Scientist: The target is a Streptomyces TilS substrate-binding domain-containing protein, possibly just one domain of it: LGKGVVEALARTAQLSRDDADALDVWAGQAEATVRDAAGLLECAKLYALPPAVRRRILRRAAIEAGAPAGSLFARHIEEVDRLITGWRGQGAINLPGKVVAQRQGGRLVIRQG

The starting design is a 76-residue minibinder: PIYFDELDREYLESYLSALRVFVEIMQQIIAAERSGASEAYIAYLKQALENIRHLLSDLASSMVDRFIEKIRRALQ

Folding the sequences together gives this model.
Amino acid sequence: LGKGVVEALARTAQLSRDDADALDVWAGQAEATVRDAAGLLECAKLYALPPAVRRRILRRAAIEAGAPAGSLFARHIEEVDRLITGWRGQGAINLPGKVVAQRQGGRLVIRQG
Amino acid sequence: PIYFDELDREYLESYLSALRVFVEIMQQIIAAERSGASEAYIAYLKQALENIRHLLSDLASSMVDRFIEKIRRALQ
Repeated sequence: LGKGVVEALARTAQLSRDDADALDVWAGQAEATVRDAAGLLECAKLYALPPAVRRRILRRAAIEAGAPAGSLFARHIEEVDRLITGWRGQGAINLPGKVVAQRQGGRLVIRQG
Repeated sequence: PIYFDELDREYLESYLSALRVFVEIMQQIIAAERSGASEAYIAYLKQALENIRHLLSDLASSMVDRFIEKIRRALQ
């Protein structure tokens, strides 16, 4: 790869970090709006959010419940996301750190089990 | 016999929750229009409303399909 290509990739990476930071701020602000009075995530409110924001909320909730951040990969978040965007009656999803995500009464419950 | 089981209850509760959110987003759109919010924000809310409409349709279809299958099994 030429020097010009390397420099272009570096600029693209910086712009991607700026977008990610903005989405992290958005996710932090949106999380309170999707939690009910008991602190549970409302599946329908999560469904209404953009995927990038929703998945960041899901990742934050899993880590808060005890999932080790270094063991929590995109595929784990995608499996939990399917409880929101593609639920067809499937049961609980097991995450690293003995954390379990499951639906209950239209809410998403993420806790160590 | 045909019974309303725990999964049927989960579907019903999920549908009712989604319906509440649908109404809430409708109210947000009305408020945004009255306050002169940007077209981009209103378009965002309208897309969220459309997403919830699809969710309601999917949940309703799943509940009906489950009852149709229960009836089919009961008639065997």

How does it sit?

Colleague: All structures and binding effects here are computed, with no experimental test. Two binder helices meet the target. On the first, Leu7, Glu10 and Tyr11 gather around target Trp87, Ser14 hydrogen-bonds to target Arg103, and Val21 and Glu24 meet target Lys45. On the second, Tyr44 rests against target Trp26 and Pro50, while Asn51, Ile52 and Leu55 cover target Ala44, Tyr47 and Ala48.

Scientist: Would ordering p.Leu7Val + p.Tyr11Ile + p.Glu24Asp + p.Leu55Val give me a better binder?

Colleague: No, a far worse one is predicted. In the parent, meaning the best design so far, Leu7 and Tyr11 touch target Trp87, Glu24 forms a salt bridge with target Lys45, and Leu55 lies against target Ala44 and Tyr47. Smaller side chains may fall short of these partners, but the variant has no reliable placement to confirm that.

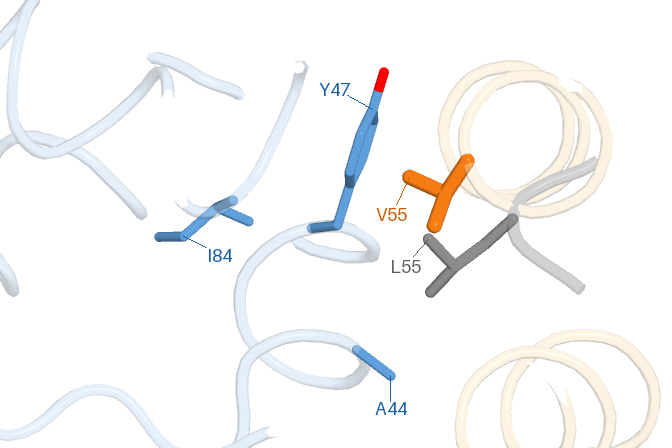
The p.Leu55Val site, with the old side chain gray, the new one orange, and target Ala44, Tyr47 and Ile84 blue. The close-ups each come from a single predicted structure, whose polar contacts are dashed; some don't hold up in repeat predictions, and the text doesn't count them.

Scientist: Is the p.Ser62Arg variant a stronger binder?

Colleague: No, it is expected to bind about as well. Ser62, on the second helix, has no stable partner. Arginine reaches target Arg88 but brings two positive charges together, and binder Glu10 loses hydrogen bonds to the backbone of target Gln104 and Gly106. Gains and costs may cancel, and the parent stays.

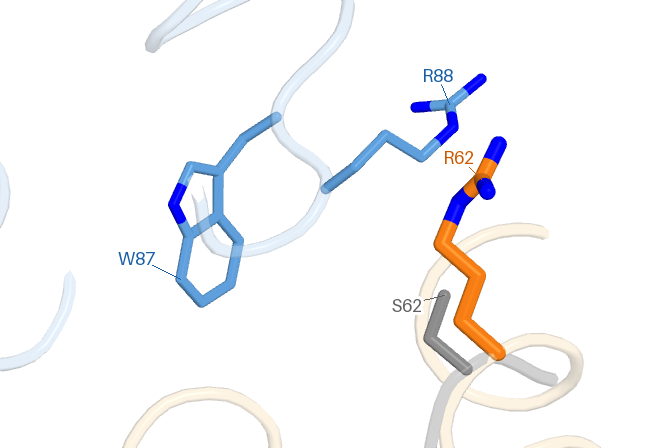
The p.Ser62Arg site with target Trp87 and Arg88.

Scientist: How does p.Glu10Phe + p.Tyr11Gln + p.Val21Trp + p.Ile52Met fare against the parent?

Colleague: Far worse, by prediction, with no dependable binding position. The parent's Glu10 hydrogen-bonds to the backbone of target Gln104, Gly105 and Gly106, which a phenylalanine side chain cannot do. Packing at binder positions 11, 21 and 52 may suffer too, so the cause isn't isolated.

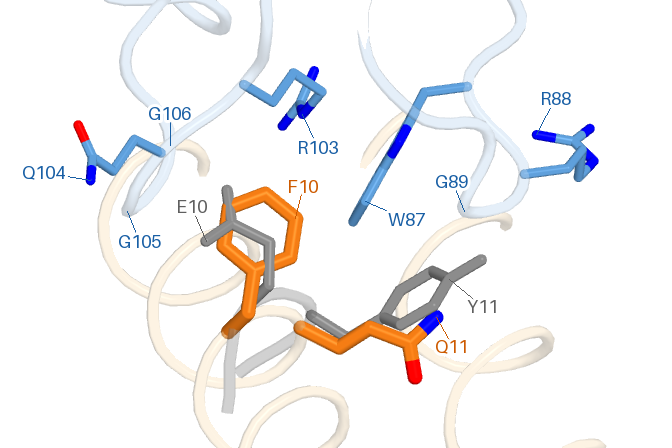
Substitutions p.Glu10Phe + p.Tyr11Gln overlaid on the parent's pose, near target Trp87 and Gln104 to Gly106.

Scientist: Would p.Glu10Met + p.Tyr11Phe + p.Arg20Met + p.Tyr44Asp be a better binder to order?

Colleague: No, it is computed to be much worse, and its placement is uncertain. Removing Arg20 might ease repulsion from target Arg107. However, Glu10 and Tyr11 lose their hydrogen-bonding groups, and a charged aspartate seems a poor replacement for the ring lying against target Trp26 and Pro50.

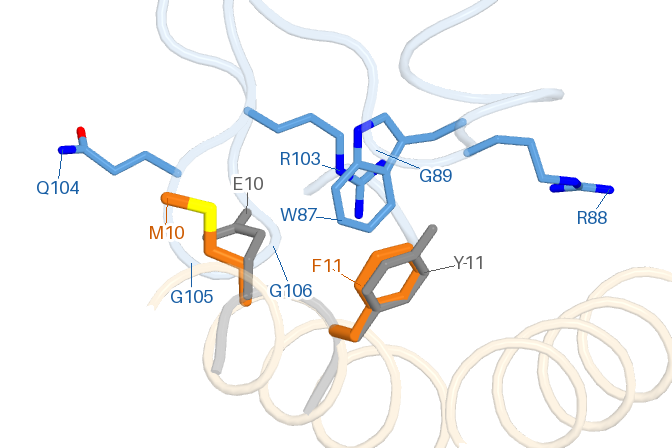
Substitutions p.Glu10Met + p.Tyr11Phe overlaid on the parent's pose, near target Trp87 to Gly89 and Gln104.

Scientist: Does p.Glu13Trp bind more strongly?

Colleague: No, predicted binding is about equal. Both side chains touch target Gly105 from the first helix, so the large ring finds no new partner. Binder Arg20 also ends up near the like-charged target Lys45. The substitution isn't kept.

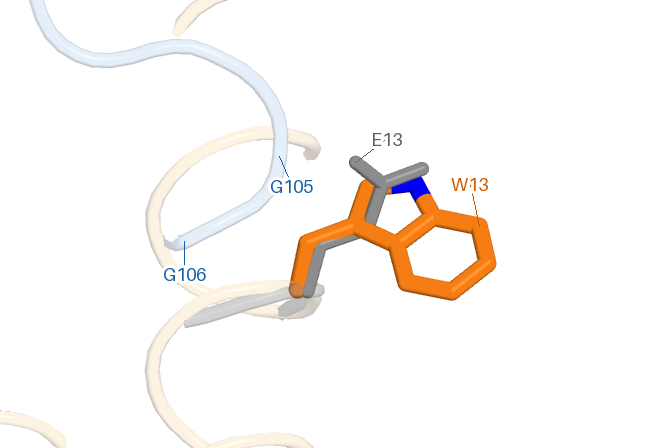
The p.Glu13Trp site with target Gly105 and Gly106.

Scientist: Briefly, how does the trial of p.Leu7Glu + p.Tyr11Ser + p.Glu24Asp + p.Ser62Glu go?

Colleague: The modelled variant fares far worse and finds no convincing fit. Leu7 and Tyr11 offer target Trp87 hydrophobic surface that glutamate and serine would largely remove, and the shorter Asp24 may struggle to reach target Lys45. Both explanations are inferences from the parent.

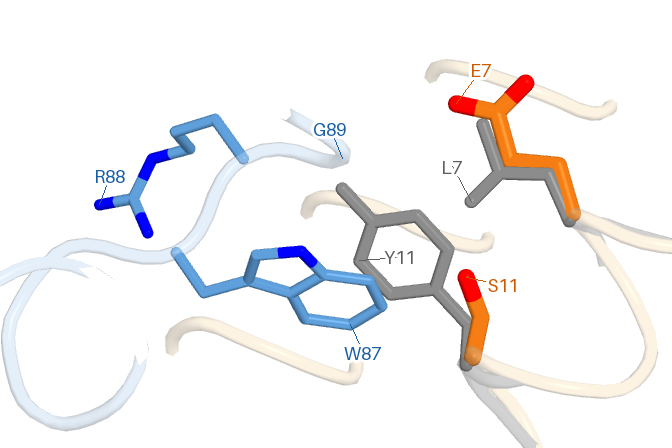
Substitutions p.Leu7Glu + p.Tyr11Ser overlaid on the parent's pose, beside target Trp87, Arg88 and Gly89.

Scientist: Would ordering p.Val21Trp improve on what I have?

Colleague: No, expect a worse binder. Tryptophan touches target Ala44 and Lys45 as valine does, but binder Glu24 loses its salt bridge to that lysine, and binder Leu59 leaves target Trp87. The extra bulk probably shifts the binder, costing contacts well beyond the substituted position.

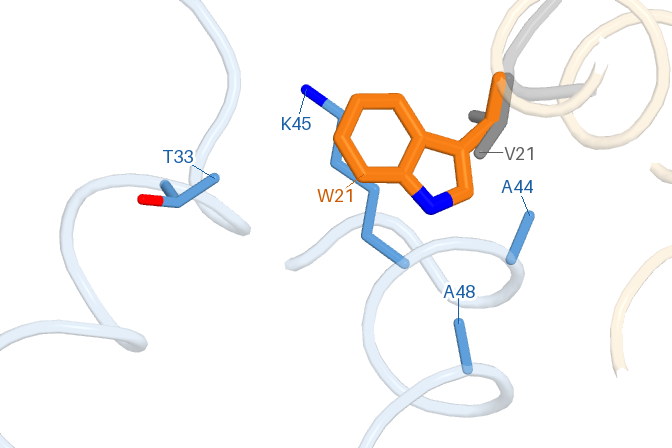
The p.Val21Trp site with target Ala44, Lys45 and Ala48, the parent overlaid on the new pose.

Scientist: Is p.Glu10Gln + p.Ala18Leu + p.Arg20Lys + p.Ala48Arg stronger?

Colleague: No, it is predicted to be far weaker, without a trustworthy arrangement. In the parent, binder Ala18 grazes target Ala44, and binder Ala48 grazes the target's own Ala48. Larger residues might crowd that target helix, while Gln10 gives up a charge that may strengthen hydrogen bonding to the target backbone.

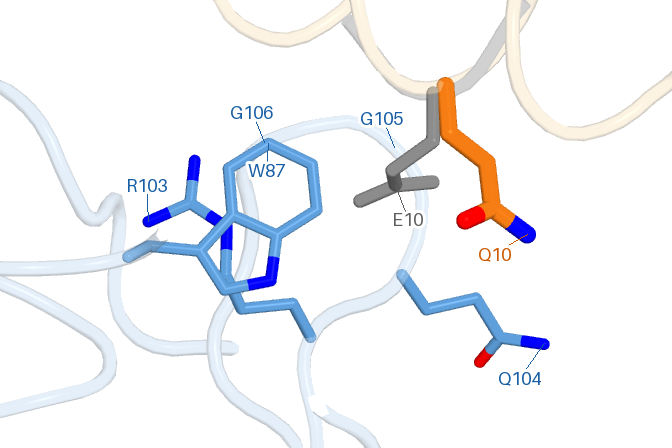
Substitution p.Glu10Gln overlaid on the parent's pose, near target Trp87 and Arg103 to Gly106.

Scientist: How does p.Glu10Ile + p.Ala48Ile + p.His54Phe + p.Asp58Glu compare with the parent?

Colleague: It fares much worse in the prediction and cannot be placed reliably. Binder His54 and Asp58 have no lasting contacts to lose, and binder Ala48 very little. That casts suspicion on Ile10, which cannot make glutamate's hydrogen bonds, although added bulk elsewhere could also hurt.

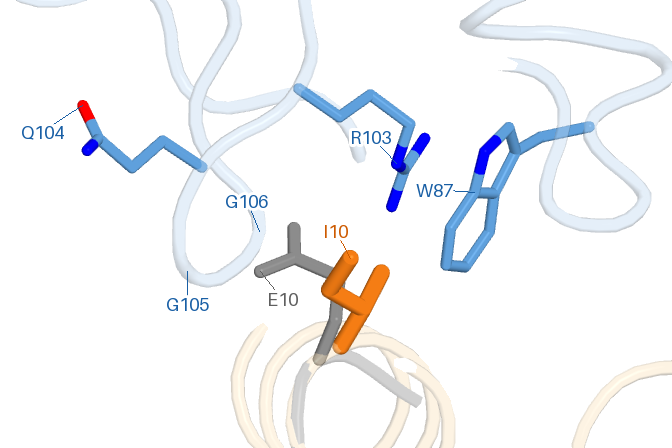
Substitution p.Glu10Ile overlaid on the parent's pose, near target Trp87 and Arg103 to Gly106.

Scientist: Would ordering p.Ser17Asp give me a better binder?

Colleague: Yes, a better one is predicted, and it becomes the parent. Ser17, on the first helix, only brushes the target, whereas aspartate forms a salt bridge with target Arg107. Binder Asp58 also pairs with target Arg88, and binder Asn51 hydrogen-bonds to the backbone of target Ala48. These gains apparently outweigh Glu10 losing some backbone bonds, Glu13 leaving target Gly105, and Arg20 nearing target Lys45.

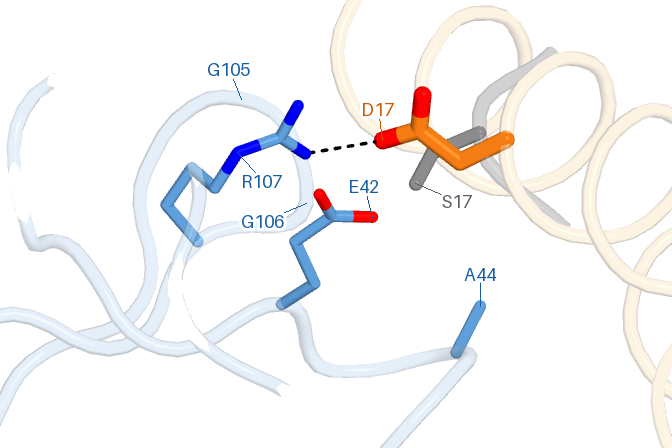
The p.Ser17Asp site with target Glu42, Ala44, Gly106 and Arg107.

Scientist: Is the p.Asp17Ile variant a stronger binder?

Colleague: No, it is modelled as weaker. Isoleucine leans on target Gly106 but forfeits the bridge to target Arg107, and the new bonds from binder Asn51 and Asp58 disappear. Aspartate beats both serine and isoleucine, suggesting that negative charge matters here, so Asp17 stays.

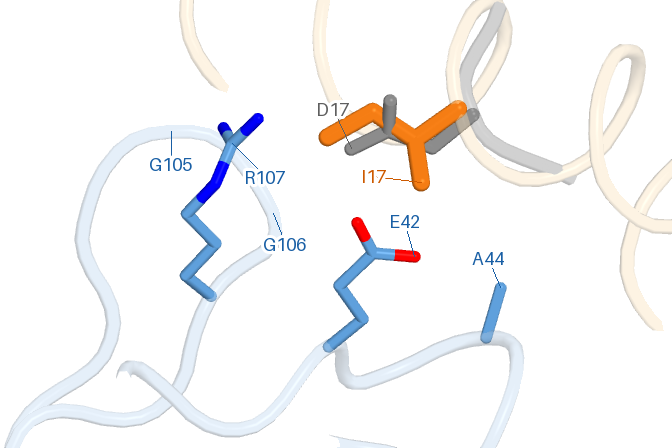
The p.Asp17Ile site with target Glu42, Ala44, Gly106 and Arg107.

Scientist: Could you describe how p.Ile52Gln fares?

Colleague: Its predicted binding is worse. Glutamine keeps isoleucine's contact with target Ala48 and adds a hydrogen bond to its backbone, while binder Glu10 loses its bond to target Gly105. The new bond may not repay that loss and the cost of stripping water from an amide.

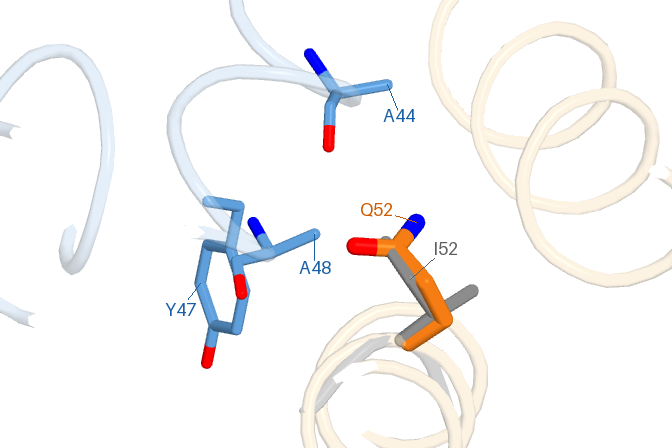
The p.Ile52Gln site with target Ala44, Tyr47 and Ala48, the parent overlaid on the new pose.

Scientist: Would I get a better binder with p.Ala48Trp + p.His54Leu + p.Leu55Trp + p.Ser62Glu?

Colleague: No, a far worse one is expected, with no clear docking position. All four lie on the second helix, where Leu55 fits against target Ala44 and Tyr47 and the others merely skim the target. Two tryptophans may overfill that face.

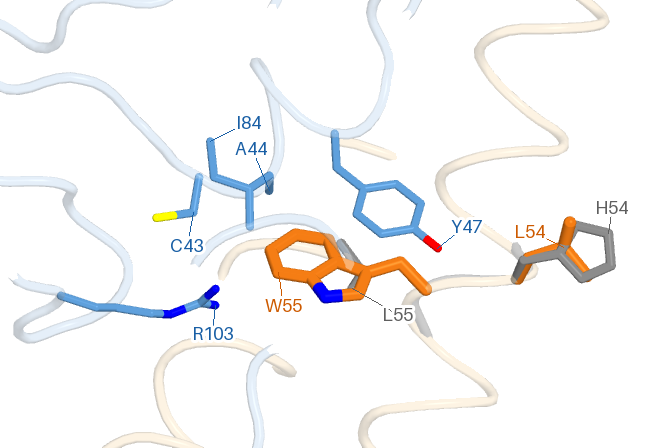
Substitutions p.His54Leu + p.Leu55Trp overlaid on the parent's pose, near target Ala44, Tyr47 and Ile84.

Scientist: Does p.Glu10Gln + p.Arg20Val + p.Asn51Gly + p.Leu55Ile strengthen binding?

Colleague: No, computed binding is far weaker, and the geometry is unresolved. In this parent, Arg20 bridges to target Glu42, and Asn51 engages target Tyr47 and Ala48. Both side chains go, along with Glu10's charge. Glycine and beta-branched residues could also destabilize the helices.

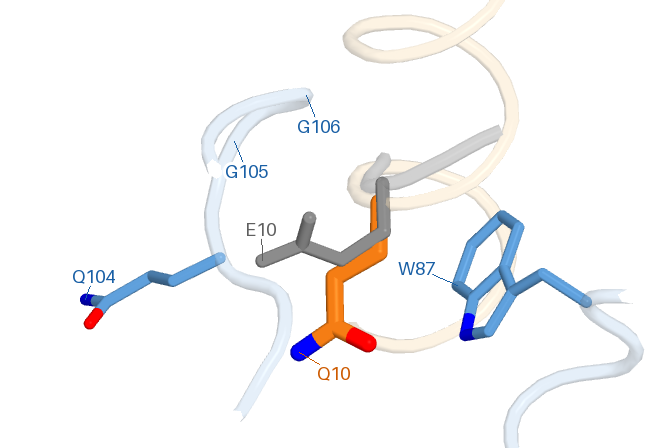
Substitution p.Glu10Gln overlaid on the parent's pose, near target Trp87 and Gln104 to Gly106.

Scientist: How does p.Glu10Thr + p.Tyr11Arg + p.Ala18Gln + p.Ile52Leu fare?

Colleague: Far worse, according to the prediction, which yields no credible complex. Glu10 and Tyr11 both flank target Trp87 in the parent. Threonine may be too short to reach target Gly105, and arginine could be repelled by target Arg88, but this trial cannot separate the four effects.

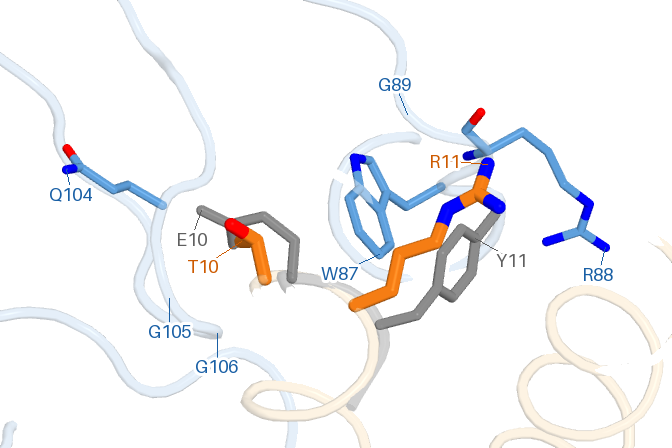
Substitutions p.Glu10Thr + p.Tyr11Arg overlaid on the parent's pose, near target Trp87, Arg88 and Gly105.

Scientist: Would ordering p.Asp17Asn + p.Ala18Val + p.Tyr44Trp + p.Ser62Asp be an improvement?

Colleague: No, it is predicted to bind much worse, with no settled orientation. Neutral Asn17 cannot keep the salt bridge to target Arg107, consistent with the single substitutions there. A larger ring at binder position 44 might also fit poorly against target Trp26 and Pro50.

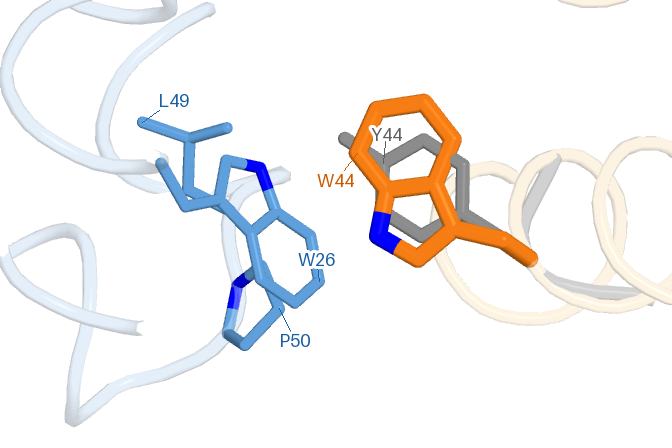
Substitution p.Tyr44Trp overlaid on the parent's pose, beside target Trp26, Leu49 and Pro50.

Scientist: Is p.Leu19Gln + p.Ser35Ala + p.Ser62Gln + p.Val64Arg a stronger binder?

Colleague: Yes, it is modelled as stronger, and all four substitutions are kept. Ser62 hardly reaches target Arg88, whereas glutamine lies against it and hydrogen-bonds to the backbone of target Trp87, offering reach without arginine's repulsion. Binder positions 19, 35 and 64 make no consistent target contact before or after. Gln62 is the likeliest contributor, but it is never tried alone.

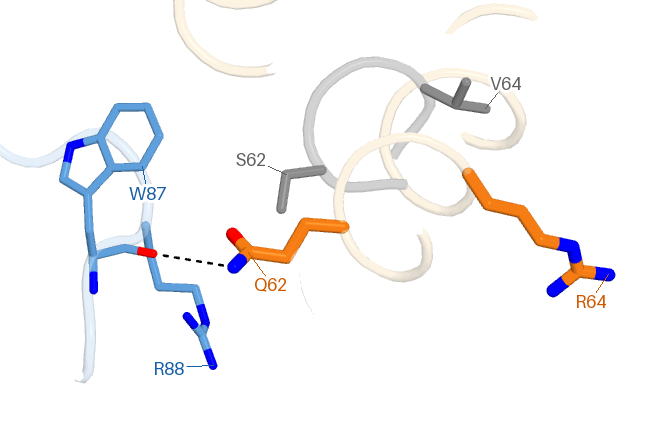
Substitutions p.Ser62Gln + p.Val64Arg, shown with target Trp87 and Arg88.

Scientist: Which design is best overall?

Colleague: The one carrying p.Ser17Asp + p.Leu19Gln + p.Ser35Ala + p.Ser62Gln + p.Val64Arg: PIYFDELDREYLESYLDAQRVFVEIMQQIIAAERAGASEAYIAYLKQALENIRHLLSDLASQMRDRFIEKIRRALQ

It is predicted to bind far better than the starting design, and its interface is modelled with confidence.

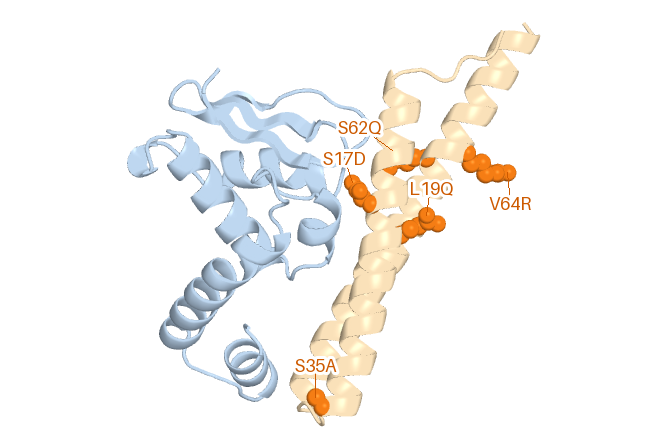
The whole final complex, with the target pale blue, the binder pale orange, and side chains that differ from the start as orange spheres.

Scientist: What does this target want from a binder?

Colleague: The predictions favor close packing supported by well-placed charges. Binder Leu7 and Tyr11 supply hydrophobic surface for target Trp87, while Glu10 hydrogen-bonds to the backbone of target Gly105. Modest aliphatic side chains, Val21, Ile52 and Leu55, join Asn51 over the target helix from Ala44 to Ala48. Binder Tyr41 and Tyr44 provide aromatic cover around target Val6, Trp26 and Pro50.

Acidic binder residues at 17, 24 and 58 pair with target Arg107, Lys45 and Arg88 respectively, and Asp17 has the clearest support. A neutral hydrogen-bonding side chain appears to suit binder position 62.

The predictions argue against tryptophan at binder position 21, glutamine at 52, and losing the charge at 17. Every variant replacing Glu10, Tyr11 or Leu55 also fares far worse, though always alongside other substitutions, so keeping them is prudent while their individual importance remains uncertain.